The target was a bacterial GIY-YIG domain-containing protein, modelled with this sequence: MGGNINWSVYIIEASDHSYYTGITTDVERRFEQHKSGPLGAKFFNGRTPLKVIYREDGHTRSTASKREIEIKKLTRLQKKAFLASHAGD

The starting binder was a nanobody, numbered sequentially along its chain: DVQLVESGGGLVQAGGSLRLSCAASGFTFRGYSMYWGRQAPGKGREWVSGISMSSSVIAYASSVKGRFTISRDNAKNTLYLQMNNLKPEDTALYYCARGPSIFGPFKYWGQGTQVTVSS

Predicted complex (target, then binder):
């Protein structure tokens, strides 16, 4: 398997119950960046990140990027169903 | 109950082909990334190949790339592994597993199907 495998795909539930999908090498650090300071995504302007509700560890940058695109293509309803099916994981 | 049942293994001569199947039940198959692993006698488990829910993300271990093809049929809740140009080093118990990642972790997997490649 080529490249580093320290990438994660994650989903954050925001204060308005919307979902943010991202990739990072450090989910906990990235969550704190979204929560406070100047490095968070614009998505969180006017929204508070509540918690990481989903993550997939062990990706390469390439597979994480492709997976992020796949998840972002889901509608909100499809993403909610996806998250519900994985709730026991 | 989550169930994954592998089939299609057997004894085959080097250079031959086999197609493995993994029948899934007890969960929403189309919502999960899936992968194949294998374990040879006296060895640890080796990740072989993984596939995302829509098949848009596929990856292979370097030892099988170009010879094995992973696929899925979400209407039939079935995962497949087409294995061509088999080699003695491919001898192992092959098992399928359910994500969340195409790479693991190994939490839900089947009992496996034995593949034995004779020279």
């Amino acid at each position: 398997m080529g490249g580093n495998i320290n990438w994660s795909v994650y989903i954050i539930e925001a204060s308005d119950h919307s979902y943010y999908t991202g990739i990072t090498t450090d989910v906990e650090r990235r969550f704190e960046q979204h929560k406070s300071g100047p490095l968070g995504a614009k998505f969180f302007n006017g929204r508070t990140p509540l918690k990481v509700i989903y993550r997939e560890d062990g990706h390469t940058r390439s597979t994480a990027s492709k997976r992020e695109i796949e998840i972002k293509k889901l509608t909100r309803l499809q993403k909610k169903a996806f998250l519900a099916s994985h709730a026991g994981d | 109950d989550v169930q994954l049942v592998e089939s299609g293994g057997g004894l085959v001569q080097a250079g031959g082909s086999l197609r493995l199947s993994c029948a899934a039940s007890g969960f929403t198959f189309r919502g999960y990334s899936m992968y194949w692993g294998r374990q040879a006698p006296g060895k640890g488990r080796e990740w072989v190949s993984g596939i995302s829910m829509s098949s848009s993300v596929i990856a292979y271990a370097s030892s099988v790339k170009g010879r094995f093809t992973i696929s899925r049929d979400n209407a039939k809740n079935t995962l497949y592994l087409q294995m061509n140009n088999l080699k003695p080093e491919d001898t192992a118990l092959y098992y399928c597993a359910r994500g969340p990642s195409i790479f693991g972790p190994f939490k839900y997997w089947g009992q496996g199907t034995q593949v034995t490649v004779s020279s």

Every structure and binding verdict here came from a computed prediction of the interface, and none from measurement.

Variant F103I was predicted to be a poorer binder than the starting design. In the binder's CDR3, F103 had rested against target M1, H59 and T63, and with isoleucine there the nanobody could not be placed reliably. A branched aliphatic side chain presumably covered that patch less well than a flat ring. The starting design remained the incumbent.

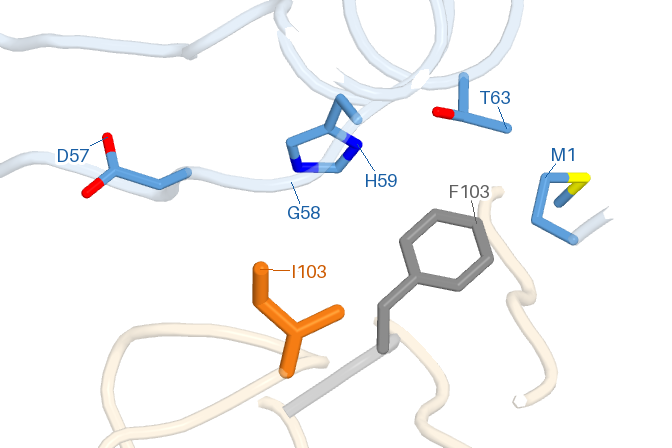
F103I is shown with the old side chain in gray, the new one in orange, and target residues including M1, H59 and T63 in blue. Throughout, dashed lines are the polar contacts of just the one model drawn; the discussion ignores those that don't recur across predictions.

For Y32F/S52R/F103T, the computed verdict was unfavorable. The changes removed the CDR1 hydroxyl of Y32, which had bonded to the backbone of target S85, the CDR2 hydroxyl of S52, which had bonded to target E70, and the ring at 103. No dependable complex emerged, and the blame could not be apportioned.

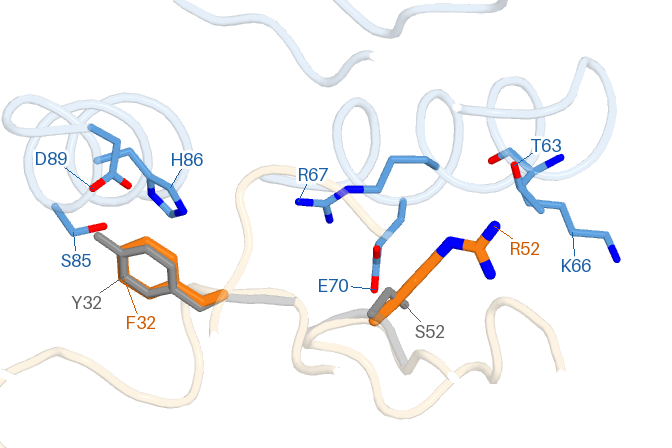
Y32F and S52R are overlaid on the incumbent's pose, near target E70, S85 and H86.

Under S52L/R98T/S101R, modelled binding was worse and the docking uncertain. Leucine could not replace the hydrogen bond from S52 to target E70, nor threonine the salt bridge from R98 in CDR3 to target D89. Binder S101 had only grazed target E56 and D57, and any attraction between arginine and those acids evidently failed to compensate.

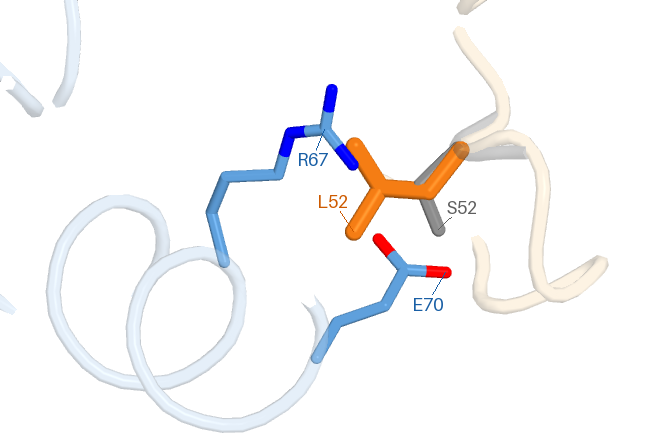
S52L is overlaid on the incumbent's pose beside target R67 and E70.

S55R was predicted to leave binding about the same. Serine and arginine alike only brushed target E70 from this CDR2 position, suggesting that the longer chain could stay in solvent. Binder P100 picked up a contact with target D89, but the change was not kept.

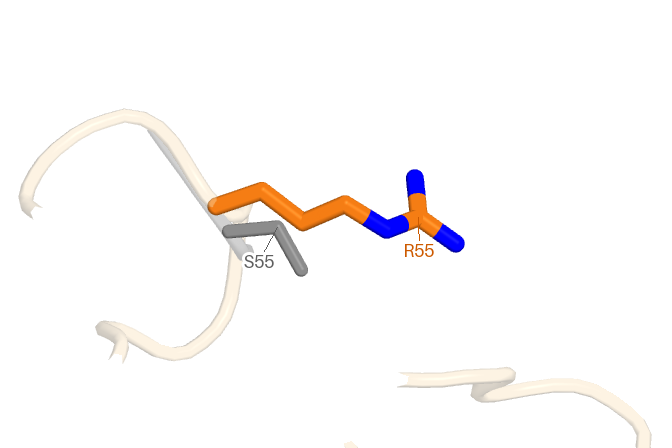
S55R is shown with no target residue near enough to draw.

With S33V, the computed interface was likely worse than the incumbent's. S33 in CDR1 had made only glancing contact with target R67, so lost contacts hardly explained why the valine variant had no clear binding mode. There may have been too little room for a branched side chain.

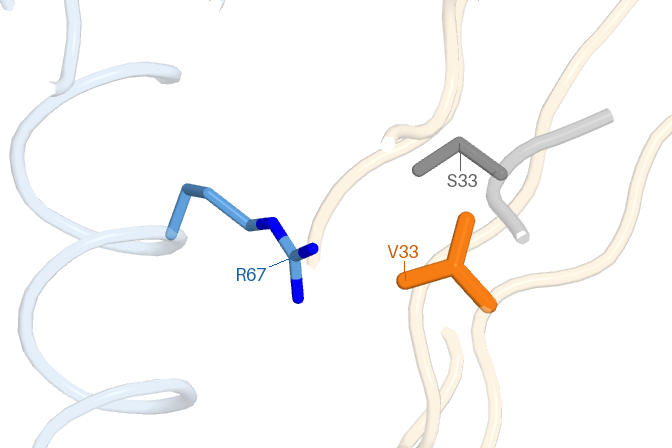
S33V is shown beside target R67.

Variant S55I behaved in the model as a compromised binder, with no settled position on the target. The serine's marginal contact with target E70 offered no explanation. Since arginine had been tolerated, branching close to the CDR2 backbone or loss of polarity seemed a likelier cause than size.

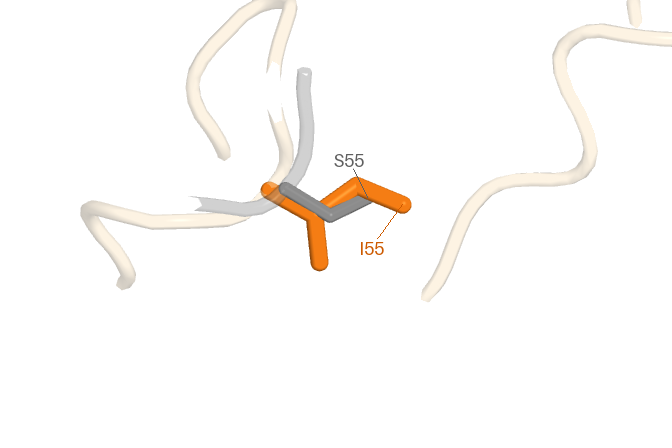
S55I is shown with no target residue in drawing range.

The predicted verdict on M53Y/S54N/V57Y was unfavorable. In CDR2, M53 had lain against target E70, L74 and F82, S54 had hydrogen-bonded to E70, and V57 had covered target T63, K66 and R67. The variant could not be docked convincingly. Three larger side chains may have crowded the target helix, though their effects could not be separated.

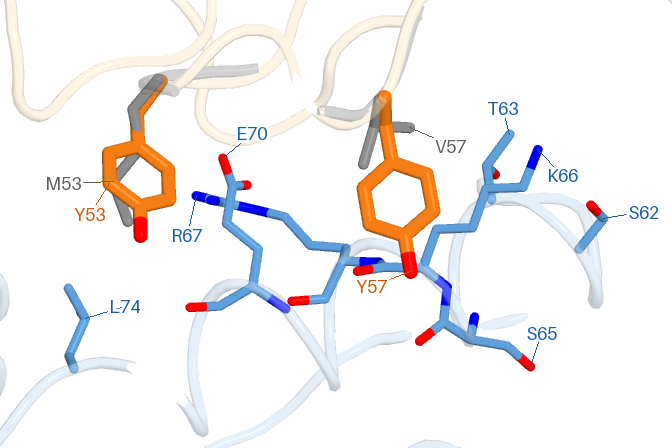
M53Y and V57Y are overlaid on the incumbent's pose, facing target T63, K66, R67, E70 and L74.

Under R98I, binding was expected to be worse. This change alone removed the CDR3 charge that had paired with D89, the last residue of the target chain. The complex became ill-defined, suggesting that the salt bridge helped anchor the incumbent.

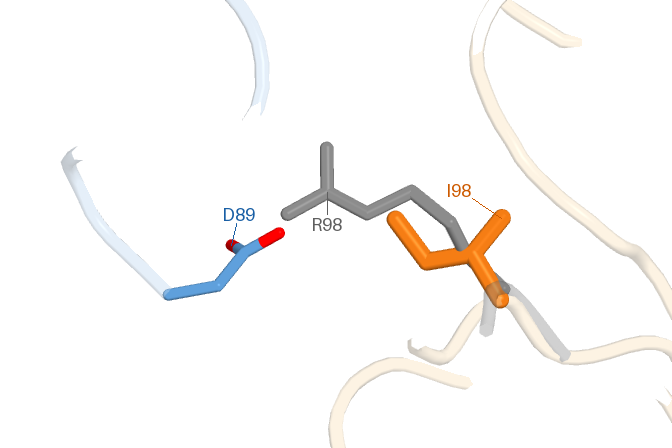
R98I is overlaid on the incumbent's pose near target D89.

By prediction, S54G weakened binding. Binder S54 had pressed against target E70 and hydrogen-bonded to it through both backbone and side chain. Glycine has no hydroxyl and makes a loop more flexible, either of which could explain the uncertain placement that followed.

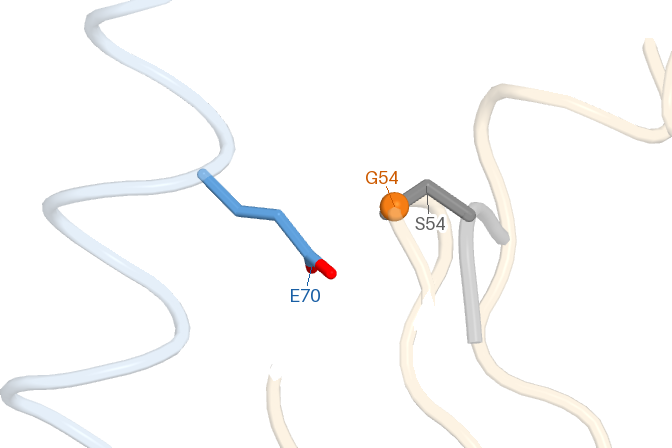
S54G is shown beside target E70.

The modelled interface of R98Y was likely poorer than the incumbent's. Tyrosine is large and can donate a hydrogen bond, yet like isoleucine it gave no trustworthy complex. That pointed to arginine's charge or reach as what target D89 required from this position.

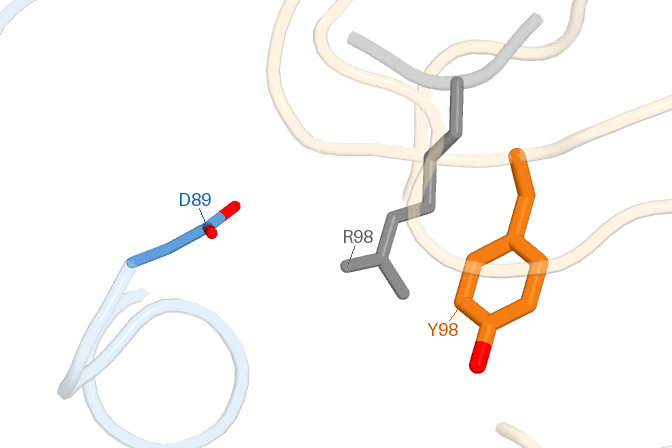
R98Y is shown near target D89.

Variant Y32Q behaved as roughly the incumbent's equal in the prediction. Binder Y32 had bonded to the backbone of target S85 and leaned on H86, whereas glutamine hydrogen-bonded to both residues. The backbone of binder P100 also gained a bond to target Y54. Polar contacts apparently made up for the ring, but the incumbent kept its tyrosine.

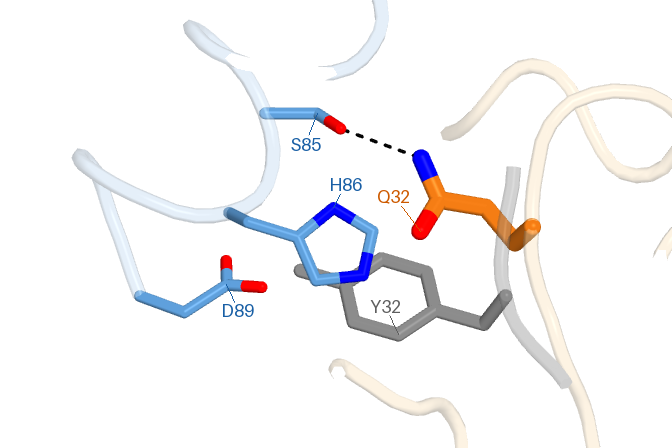
Y32Q is shown with target S85, H86 and D89.

For S56N/R98G/Y108H, the computed verdict was negative, and the binding mode was unresolved. S56 in CDR2 had hydrogen-bonded to target E70, while Y108 in CDR3 had no consistent contact. Losing the R98 salt bridge might have sufficed, given the single changes there, so this said little about the other two positions.

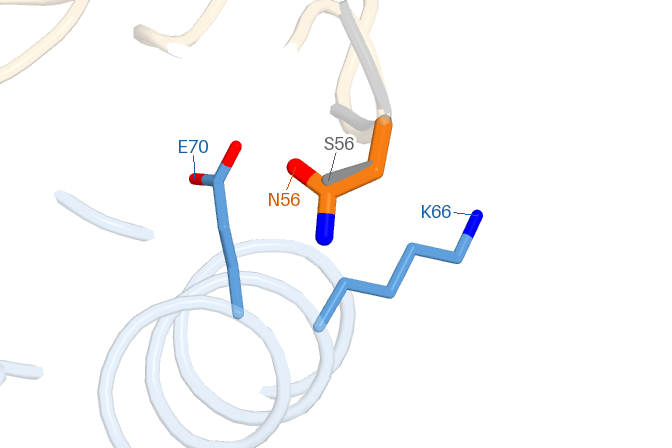
S56N is overlaid on the incumbent's pose near target K66 and E70.

Under G31F/F103V/K107Q, predicted binding was better. In CDR1, F31 kept the backbone hydrogen bond that glycine had made to target H86 and added a ring against target A81 and F82, a hydrophobic patch on a helix. In CDR3, V103 gave up the phenylalanine's contacts and merely skimmed target G58, while position 107 traded a faint contact with target G88 for one with D89. The new packing at 31 was a plausible source of the gain, although no variant isolated it. All three changes passed into the new incumbent.

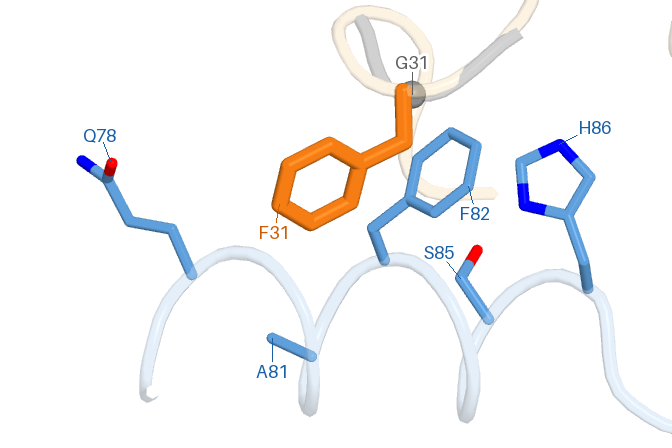
G31F is shown with target Q78, A81, F82, S85 and H86.

S52A/P100A/S101A was predicted to make binding far weaker, leaving no credible docking. The binder lost the S52 hydroxyl directed at target E70, along with the rigidity of P100, whose backbone had bonded to target Y54. Binder S101 had only lightly touched target E56, D57 and H59. Either a missing hydrogen bond or a looser CDR3 could have contributed.

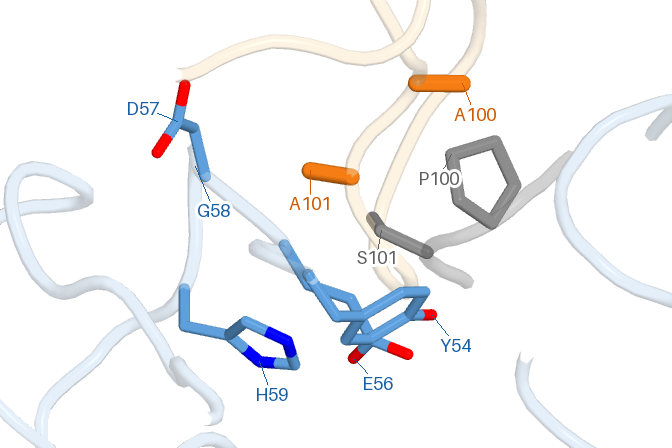
P100A and S101A are shown near target Y54, E56, D57 and H59.

With M53L, the computed interface was likely far worse than the incumbent's. Binder M53 had fitted against target E70, L74 and F82, and the leucine variant could not be positioned with any certainty. Both residues are hydrophobic and similar in size, so the site probably depended on methionine's slender, flexible shape.

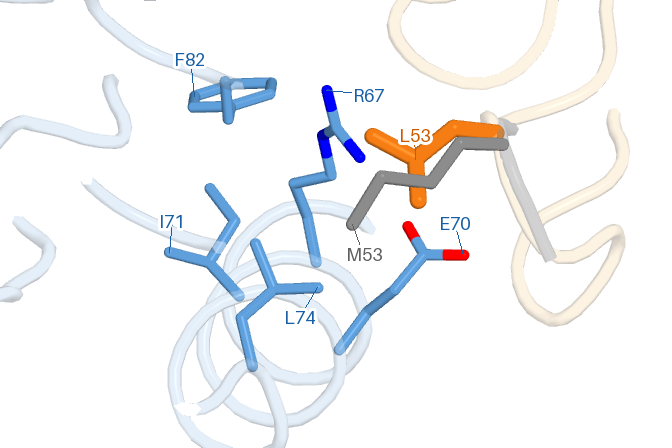
M53L is shown among target E70, I71, L74 and F82.

Variant P100R behaved as a greatly improved binder in the model and became the incumbent. Proline had offered a backbone hydrogen bond to target Y54. Arginine lay along target Y54 and E56, bonded to the backbone of target R55, and used its own backbone to bond to target R67. A long, positive hydrogen-bond donor seemed well suited to this strand and its acidic residues. Binder M53 also gained contact with target I71, and binder S101 with target E56.

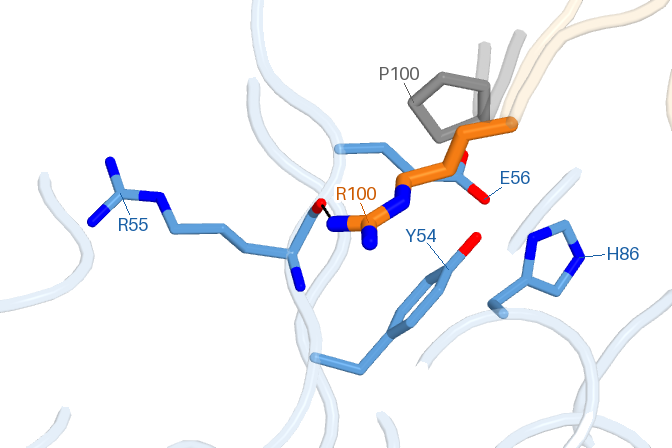
P100R is shown with target Y54, R55, E56 and H86.

For V103F, the predicted verdict was favorable, and the change was kept. Binder V103 had by now settled against target G58, whereas the restored phenylalanine reached target T63, although binder S101 lost its packing against target E56. Together with F103I, this suggested a preference for an aromatic ring here, and that the earlier triple change had succeeded despite its valine.

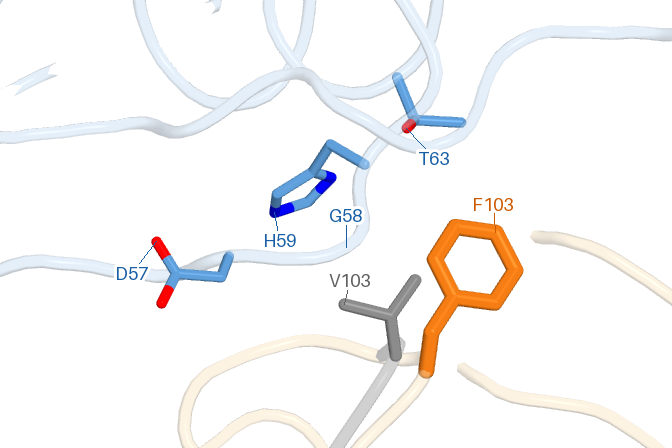
V103F is shown with target D57, G58, H59 and T63.

The best design of the series carried G31F/P100R/K107Q and was predicted to bind far better than the start, with a confidently modelled interface: DVQLVESGGGLVQAGGSLRLSCAASGFTFRFYSMYWGRQAPGKGREWVSGISMSSSVIAYASSVKGRFTISRDNAKNTLYLQMNNLKPEDTALYYCARGRSIFGPFQYWGQGTQVTVSS

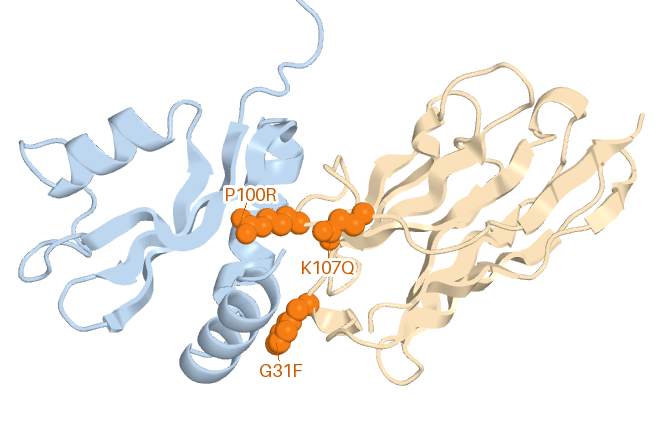
The whole final complex is shown with the target in pale blue, the binder in pale orange, and side chains that differ from the start as orange spheres.

Overall, the predictions favored a binder that surrounded target E70 with small hydroxyl side chains, namely S52, S54 and S56 of CDR2, though only S54 was tested alone. Beside them, the binder did best with a flexible methionine at 53 against target I71, L74 and F82, while its V57 covered target T63, K66 and R67. In CDR1, the favored design set a phenylalanine at 31 against target A81 and F82, and either tyrosine or glutamine at 32 could engage target S85 and H86.

In CDR3, the predictions favored an aromatic ring at 103 against target T63 and, most strongly, arginine at 100 along the target strand from Y54 to E56. Target D89 appeared to want a positive partner, supplied by R98 at the start and by R100, which also reached target H86, in the final model. The single changes to avoid were leucine at 53, glycine at 54, beta-branched hydrophobic residues at 33, 55 or 103, and an uncharged residue at 98, at least while that position held the salt bridge.